Nanobody edits at an acidic and hydrophobic patch of a response regulator

The binder covers a mostly helical surface of a response regulator from a Chloroflexota bacterium, where hydrophobic side chains lie between a pair of aspartates and a neighbouring loop. All structures and rankings here are computed predictions, and none has been confirmed by experiment.

Target: METSAQARKVVLVVEDDEAIGQLIADAISDEPGYCAIHVAAPAAAIEATKHVTPDVMVVDVRLPGMSGFELYDRLKRDPRTSKVPVLFETASGAEALSEFRRRGIATYIKKPFDLNVVVAYVKRLASGPSAGSPLASARPRRA

Starting nanobody: QVQLQESGGGLVQPGGSLRLSCAASGTTLSNRILGWYRQAPGKERELVASIGRRNATMYAESVEGRFTISRDNVKNTLYLQMNSLKPEDTAMYYCRDEKSKSWGQGTQVTVSS

This is the structural model for those sequences.
Amino acid sequence: METSAQARKVVLVVEDDEAIGQLIADAISDEPGYCAIHVAAPAAAIEATKHVTPDVMVVDVRLPGMSGFELYDRLKRDPRTSKVPVLFETASGAEALSEFRRRGIATYIKKPFDLNVVVAYVKRLASGPSAGSPLASARPRRA
Amino acid sequence: QVQLQESGGGLVQPGGSLRLSCAASGTTLSNRILGWYRQAPGKERELVASIGRRNATMYAESVEGRFTISRDNVKNTLYLQMNSLKPEDTAMYYCRDEKSKSWGQGTQVTVSS
């Protein structure tokens, strides 16, 4: 069924691999109450956030031009997106783990991943502590 | 109401090939995200391959280049072609419809040395 578009959580998927991005976005959009937007580059992600405030972002650590960590840091400095929870996806080990630890990031998943696990993390991030969800704590946003 | 049934498993020598099938009822597979998973004794179930609505595919590194996921819209069937099989591929294989979260009953693949 569907609920109206206004009731759905919006997930922004930032993934330069078109196949992986499509799979993640489709899996999220199949979940009742969710829809996903896939963008292939950090610049497109930043542009998208000017027009919509996502409830959750899924961000690949390795992205063209700007790493997923650099994108995260930029989003954290912008008041419009600083509270948006992020799930990272990573292919690599020790270097990415060091960057996660330095930033206090605990929410990531290693490639290749089970799409059910991705959806479960997204749901937890979108409806975890109600104070942390943009929709649950609904505040005006400037575009 | 989505029901999935795997078939095509069996005993095969290393280097051999098998093609697994997953027949569906209660839905068409043509507009679905589908996956093949496997579980060896004493291990957790793991993703082997996924195929999306527009036929985008993703594979576990351990099978990439050897396995191919595909879908036949006429037969309403999902396939996994497994080539160059190794003893490590021994497991119960399951298909899954990711939207309904339905699993099949599984089909055993055994690669004997």

Numbering runs sequentially along each chain, without an antibody scheme. Edits are always in the binder, and each candidate is built on and compared with the working design, the best so far.

1. R53K, M58N and E98L come first. Binder Arg53 forms salt bridges with target Asp26 and Asp30, Met58 rests on target Ile20, Leu23 and Phe113, and Glu98 hydrogen-bonds to target Asn116. The candidate ranks lower. No reliable pose emerges to show which edit is responsible.

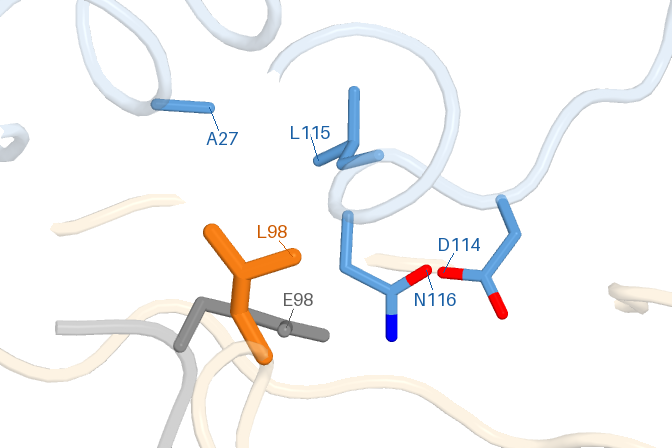
E98L near target Ala27, Asp114, Leu115 and Asn116, with the old side chain gray, the new one orange and target residues blue. In every panel, a dashed line is a polar contact in that particular model; the text follows the consensus of the predictions, so the two can differ.

2. I33L, S50R, R53Y and Y59H replace residues touching, respectively, target Asp26 and Ala27, Leu23, the Asp26/Asp30 pair and, faintly, Pro112. This ranks far worse. The binder's placement is uncertain, leaving the cause open.

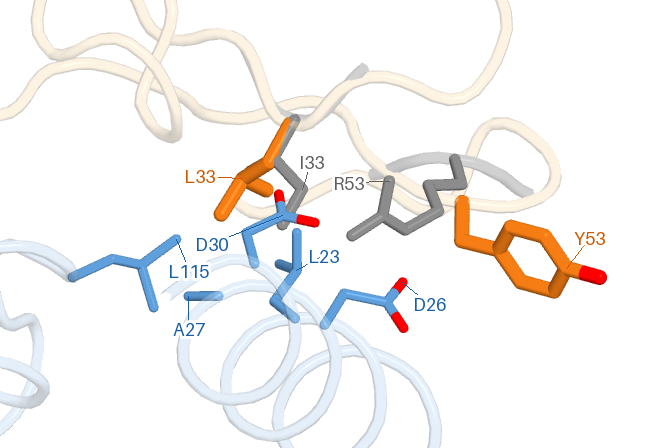
R53Y and I33L, laid onto the earlier pose, near target Asp26, Ala27 and Asp30.

3. I33Y, S50E and R96H alter packing against target Asp26, Ala27 and Leu23, plus a glancing contact with Asn116. The candidate ranks far lower, with no dependable pose. A glutamate beside hydrophobic Leu23 may be costly, but that edit is not isolated.

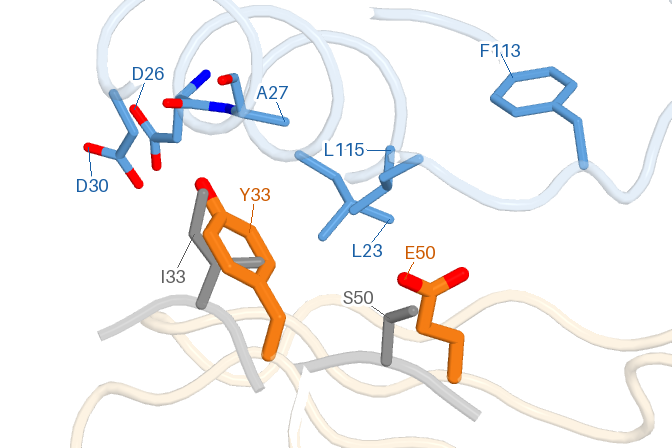
I33Y and S50E near target Leu23, Asp26 and Ala27.

4. E98Y replaces the CDR3 glutamate that hydrogen-bonds to target Asn116. It ranks higher and becomes the working design. Tyr98 lies against target Ala27, Leu115 and Asn116, and hydrogen-bonds to Asp30 and the Ala27 backbone. It probably helps by adding packing while removing a negative charge near an acidic surface.

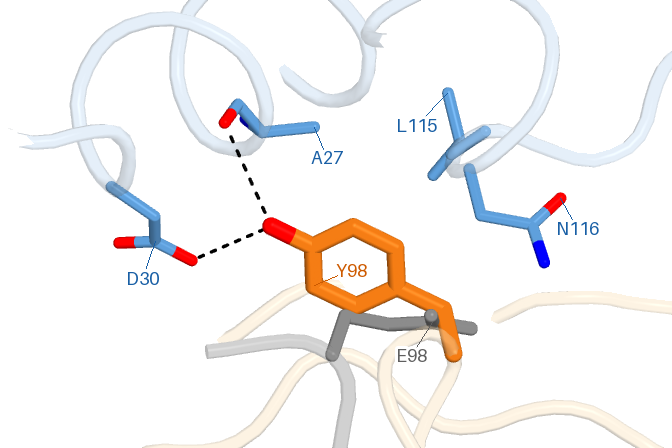
E98Y with target Ala27, Asp30, Leu115 and Asn116.

5. R54N, T57N and Y59W all fall in CDR2. Arg54 leans on target Gln22 and pairs with Asp26, while the other two graze target Ala19, Leu23 and Pro112. The trio ranks far worse, and no trustworthy pose is available to explain why.

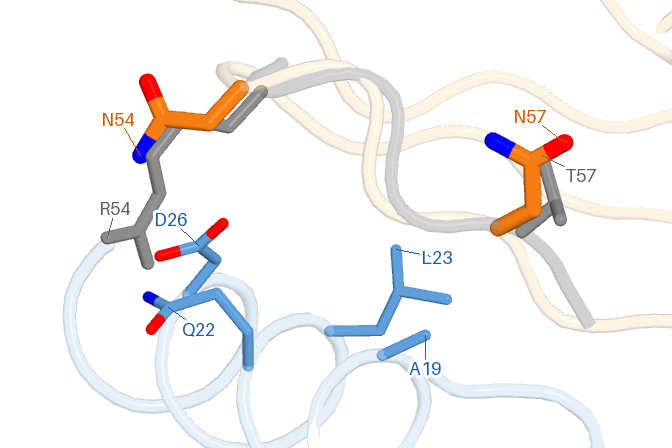
T57N and R54N near target Ala19, Gln22, Leu23 and Asp26.

6. M58Q changes the methionine nestled against target Ile20, Leu23, Pro112 and Phe113. It ranks lower. Gln58 keeps Ile20 and Pro112 and hydrogen-bonds to the Phe113 backbone, which apparently does not repay the lost packing against Leu23 and Phe113.

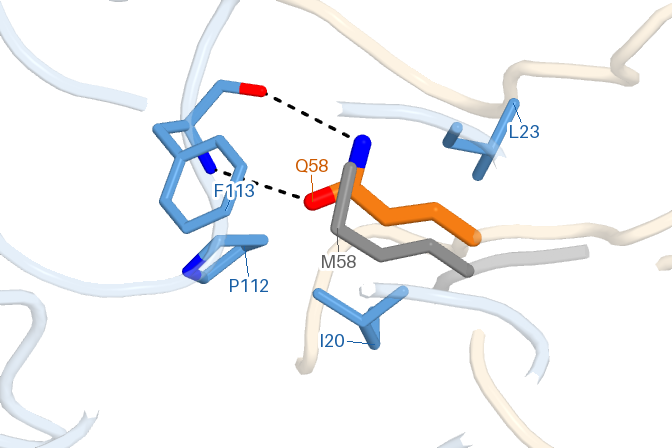
M58Q with target Ile20, Leu23, Pro112 and Phe113.

7. R53S shortens the CDR2 residue that forms salt bridges with target Asp26 and Asp30. The result ranks far lower. Ser53 manages a hydrogen bond to Asp26 but does not reach Asp30, so lost charge, lost bulk or both could be responsible.

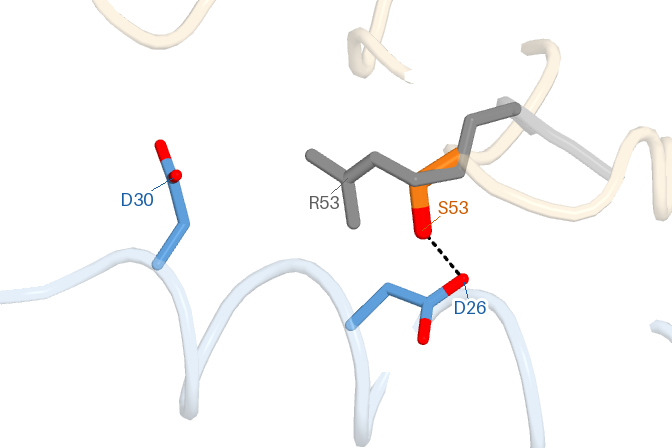
R53S with target Asp26 and Asp30.

8. I33L, M58Q and K101Y span all three CDRs. Ile33 touches target Asp26 and Ala27, Met58 covers the hydrophobic patch around target Ile20, and Lys101 has no stable partner. The combination ranks better, and all three edits carry forward. Leu33 keeps the same neighbours, Gln58 again bonds to the target Phe113 backbone, and target Asn116 gains packing from Tyr101 and a hydrogen bond from binder Arg96. Since M58Q alone ranks lower, the gain likely involves one or both of its companions.

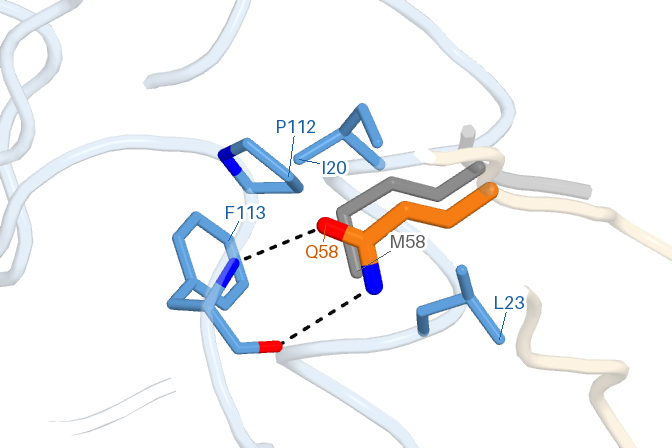
M58Q among target Ile20, Leu23, Pro112 and Phe113.

9. R53L, Y59L, Y98V and Y101N replace the arginine at target Asp26 and Asp30, a tyrosine grazing Pro112, and the tyrosines around Leu115 and Asn116. This candidate ranks far worse. Leu53 touches only Asp26, Val98 only Asn116, and Asn101 nothing steadily, while binder Arg96 switches from Asn116 to target Asp114. Thinner coverage at several sites is a plausible cause.

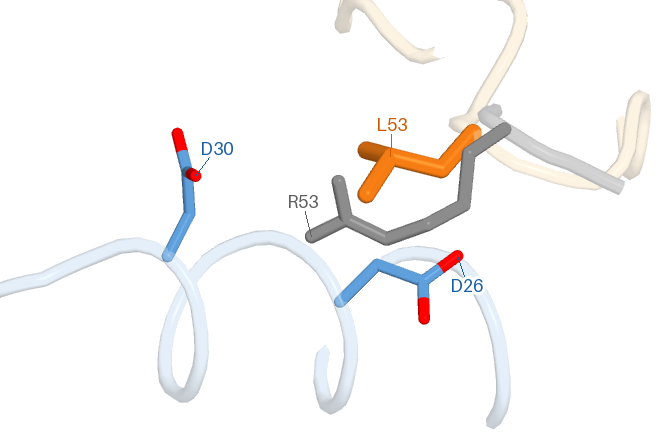
R53L with target Asp26 and Asp30.

10. R54H swaps the arginine that touches target Gln22 and pairs with Asp26. It ranks about the same, so the working design stays. His54 makes no lasting contact, suggesting that this salt bridge contributes little.

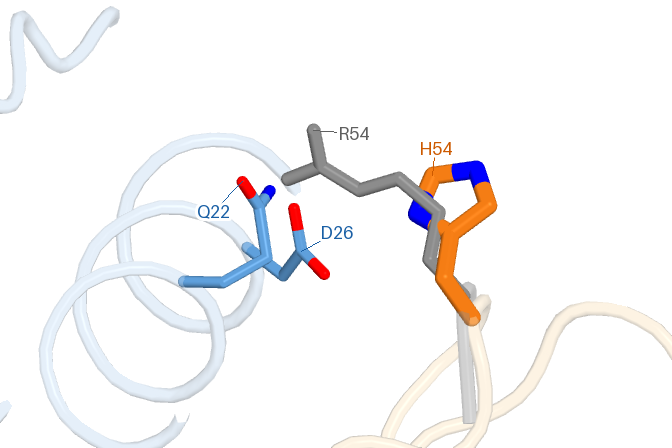
R54H with target Gln22 and Asp26.

11. G52R, R53Y, A56N and Y59V rework CDR2. Arg53 engages target Asp26 and Asp30, Ala56 sits on target Ala19, and the others skim target Leu23 and Pro112. The set ranks far lower and cannot be placed reliably. Crowding where glycine and alanine stood is one possibility.

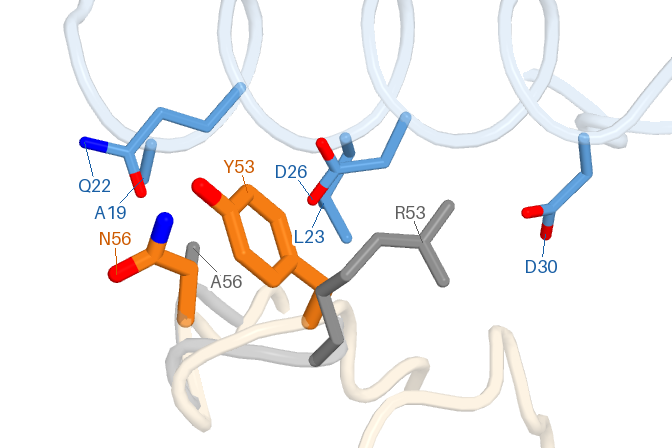
R53Y and A56N, laid onto the earlier pose, near target Ala19, Asp26 and Asp30.

12. L33Y, I51T, G52K and Y98W affect Leu33 on target Asp26 and Ala27, two residues brushing target Leu23, and Tyr98 on target Leu115 and Asn116. Together they rank far worse. The larger side chains may not fit, though the pose is too uncertain to tell.

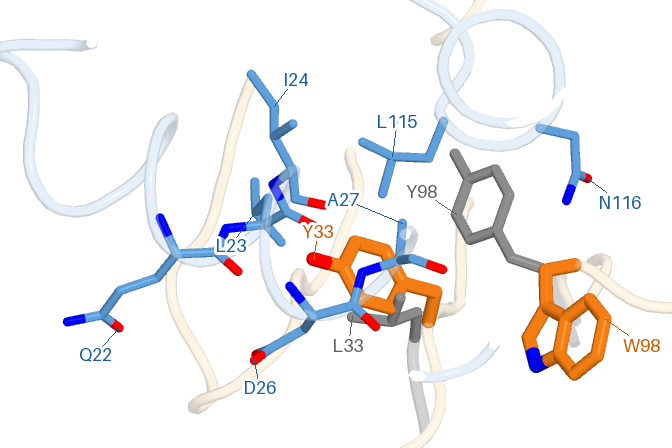
Y98W and L33Y, laid onto the earlier pose, near target Asp26, Ala27, Leu115 and Asn116.

13. L33V, A56G and Y101E change the residues lying against target Asp26 and Ala27, Ala19, and Asn116, respectively. The candidate ranks far lower. Val33 loses Ala27, Gly56 only skims the helix, and both Glu101 and binder Arg96 let go of Asn116. These losses seem to outweigh contacts gained elsewhere in CDR2.

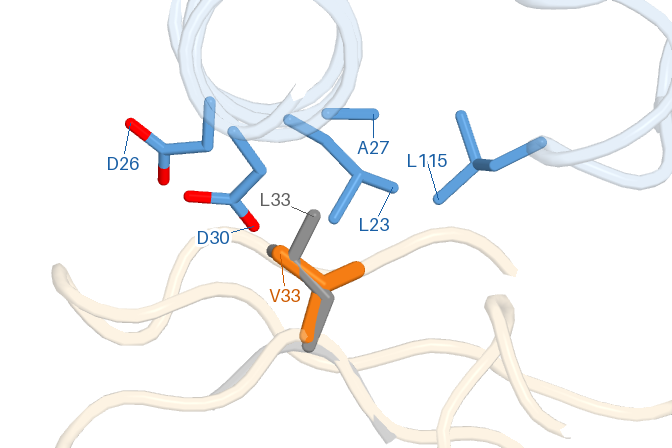
L33V near target Asp26, Ala27 and Leu115.

14. L33V, R53Q, A56G and Y98V replace side chains touching target Ala19, Asp26, Ala27, Asp30, Leu115 and Asn116. This ranks far worse, without a credible pose. Every replacement is smaller, so lost packing is a reasonable guess.

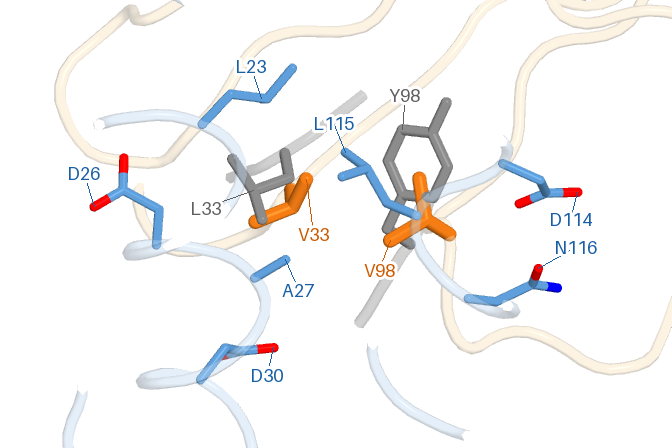
L33V and Y98V near target Asp26, Ala27, Leu115 and Asn116.

15. L29I, R53F, R54H and Y59I replace both arginines facing target Gln22, Asp26 and Asp30, plus two residues with little or no target contact. The candidate ranks higher and becomes the working design. Phe53 lies against both aspartates, His54 hydrogen-bonds to Gln22 and Asp26, and both residues bond to Asp26 through their backbones. Binder Lys99 now pairs with Asp30 and Leu33 reaches target Leu115, while Ile29 and Ile59 make no steady contact. This network appears to more than replace the arginine salt bridges, though no single edit can take the credit.

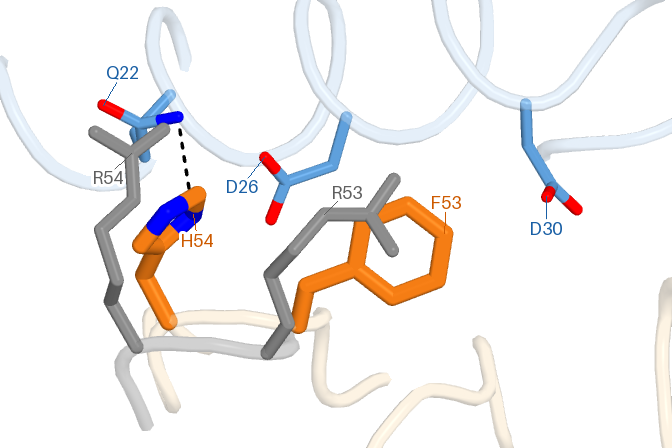
R53F and R54H with target Gln22, Asp26 and Asp30.

16. L33I restores the starting CDR1 residue where leucine touches target Asp26, Ala27 and Leu115. It ranks far lower. Ile33 misses Leu115, and binder Arg96 and Tyr101 lose target Asn116, although Tyr98 gains contacts. Branching closer to the backbone probably changes the fit enough to shift CDR3.

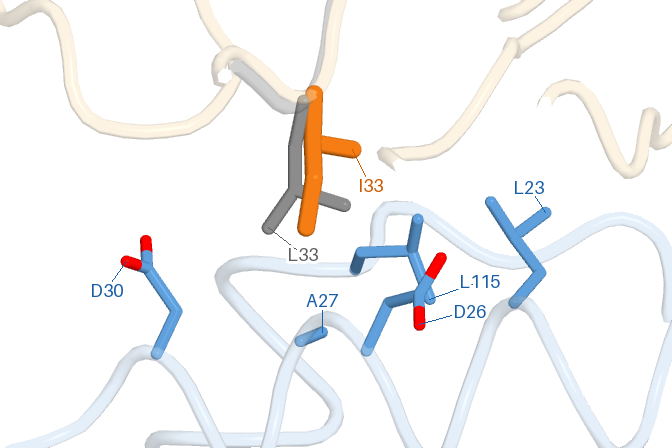
L33I near target Asp26, Ala27 and Leu115.

17. I51N, F53H and Y98F alter a faint contact with target Leu23, the ring over Asp26 and Asp30, and the ring on Leu115 and Asn116. The result ranks far worse. With no reliable pose, contacts cannot explain the drop.

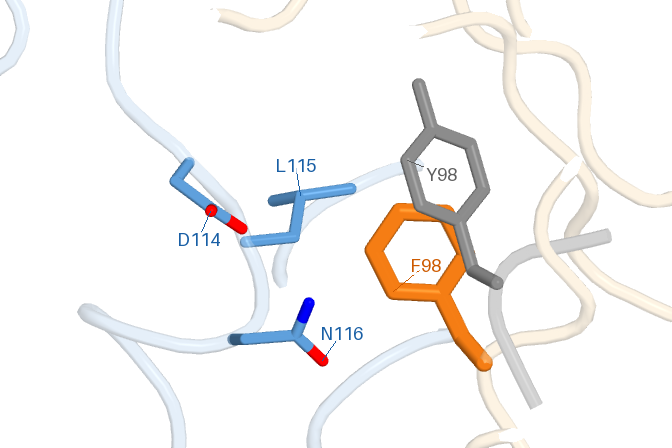
Y98F near target Asp114, Leu115 and Asn116.

The best design is candidate 15, which ranks far higher than the start and has a confidently predicted interface. It carries L29I, I33L, R53F, R54H, M58Q, Y59I, E98Y and K101Y.

Final nanobody: QVQLQESGGGLVQPGGSLRLSCAASGTTISNRLLGWYRQAPGKERELVASIGFHNATQIAESVEGRFTISRDNVKNTLYLQMNSLKPEDTAMYYCRDYKSYSWGQGTQVTVSS

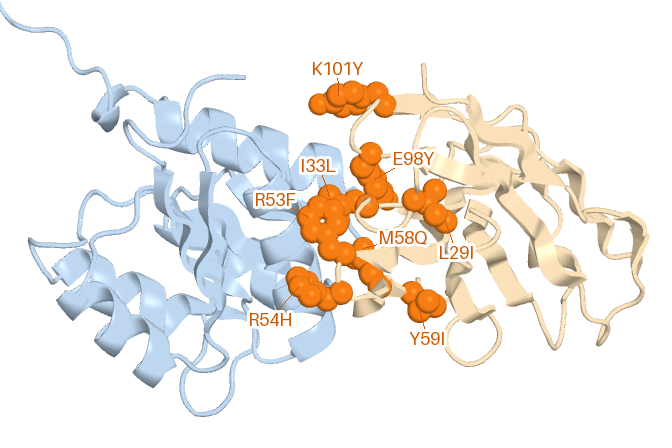
The final complex, with the target pale blue, the binder pale orange and side chains that differ from the start as orange spheres.

Against this target, the predictions most clearly favor leucine at binder position 33, reaching target Asp26, Ala27 and Leu115, and tyrosine at 98, covering target Leu115 and Asn116. Single edits support both. Position 53 seems to need a side chain spanning target Asp26 and Asp30, but not necessarily a charge: arginine serves, as does phenylalanine alongside His54 and Lys99. Tyrosine and histidine there appear only in poorly ranked combinations.

The favored design also has binder Ala56 on target Ala19, Tyr37 bonded to target Asp114, and Arg96 and Tyr101 on target Asn116. Binder Leu47 and Gln58 cover target Pro112 and Phe113, although methionine ranks better at 58 in the only direct comparison.

The predictions disfavor serine at 53 and, in the final setting, isoleucine at 33. More tentatively, because those edits come in groups, they argue against long charged residues at 50 or 52 and against shrinking several packing side chains at once.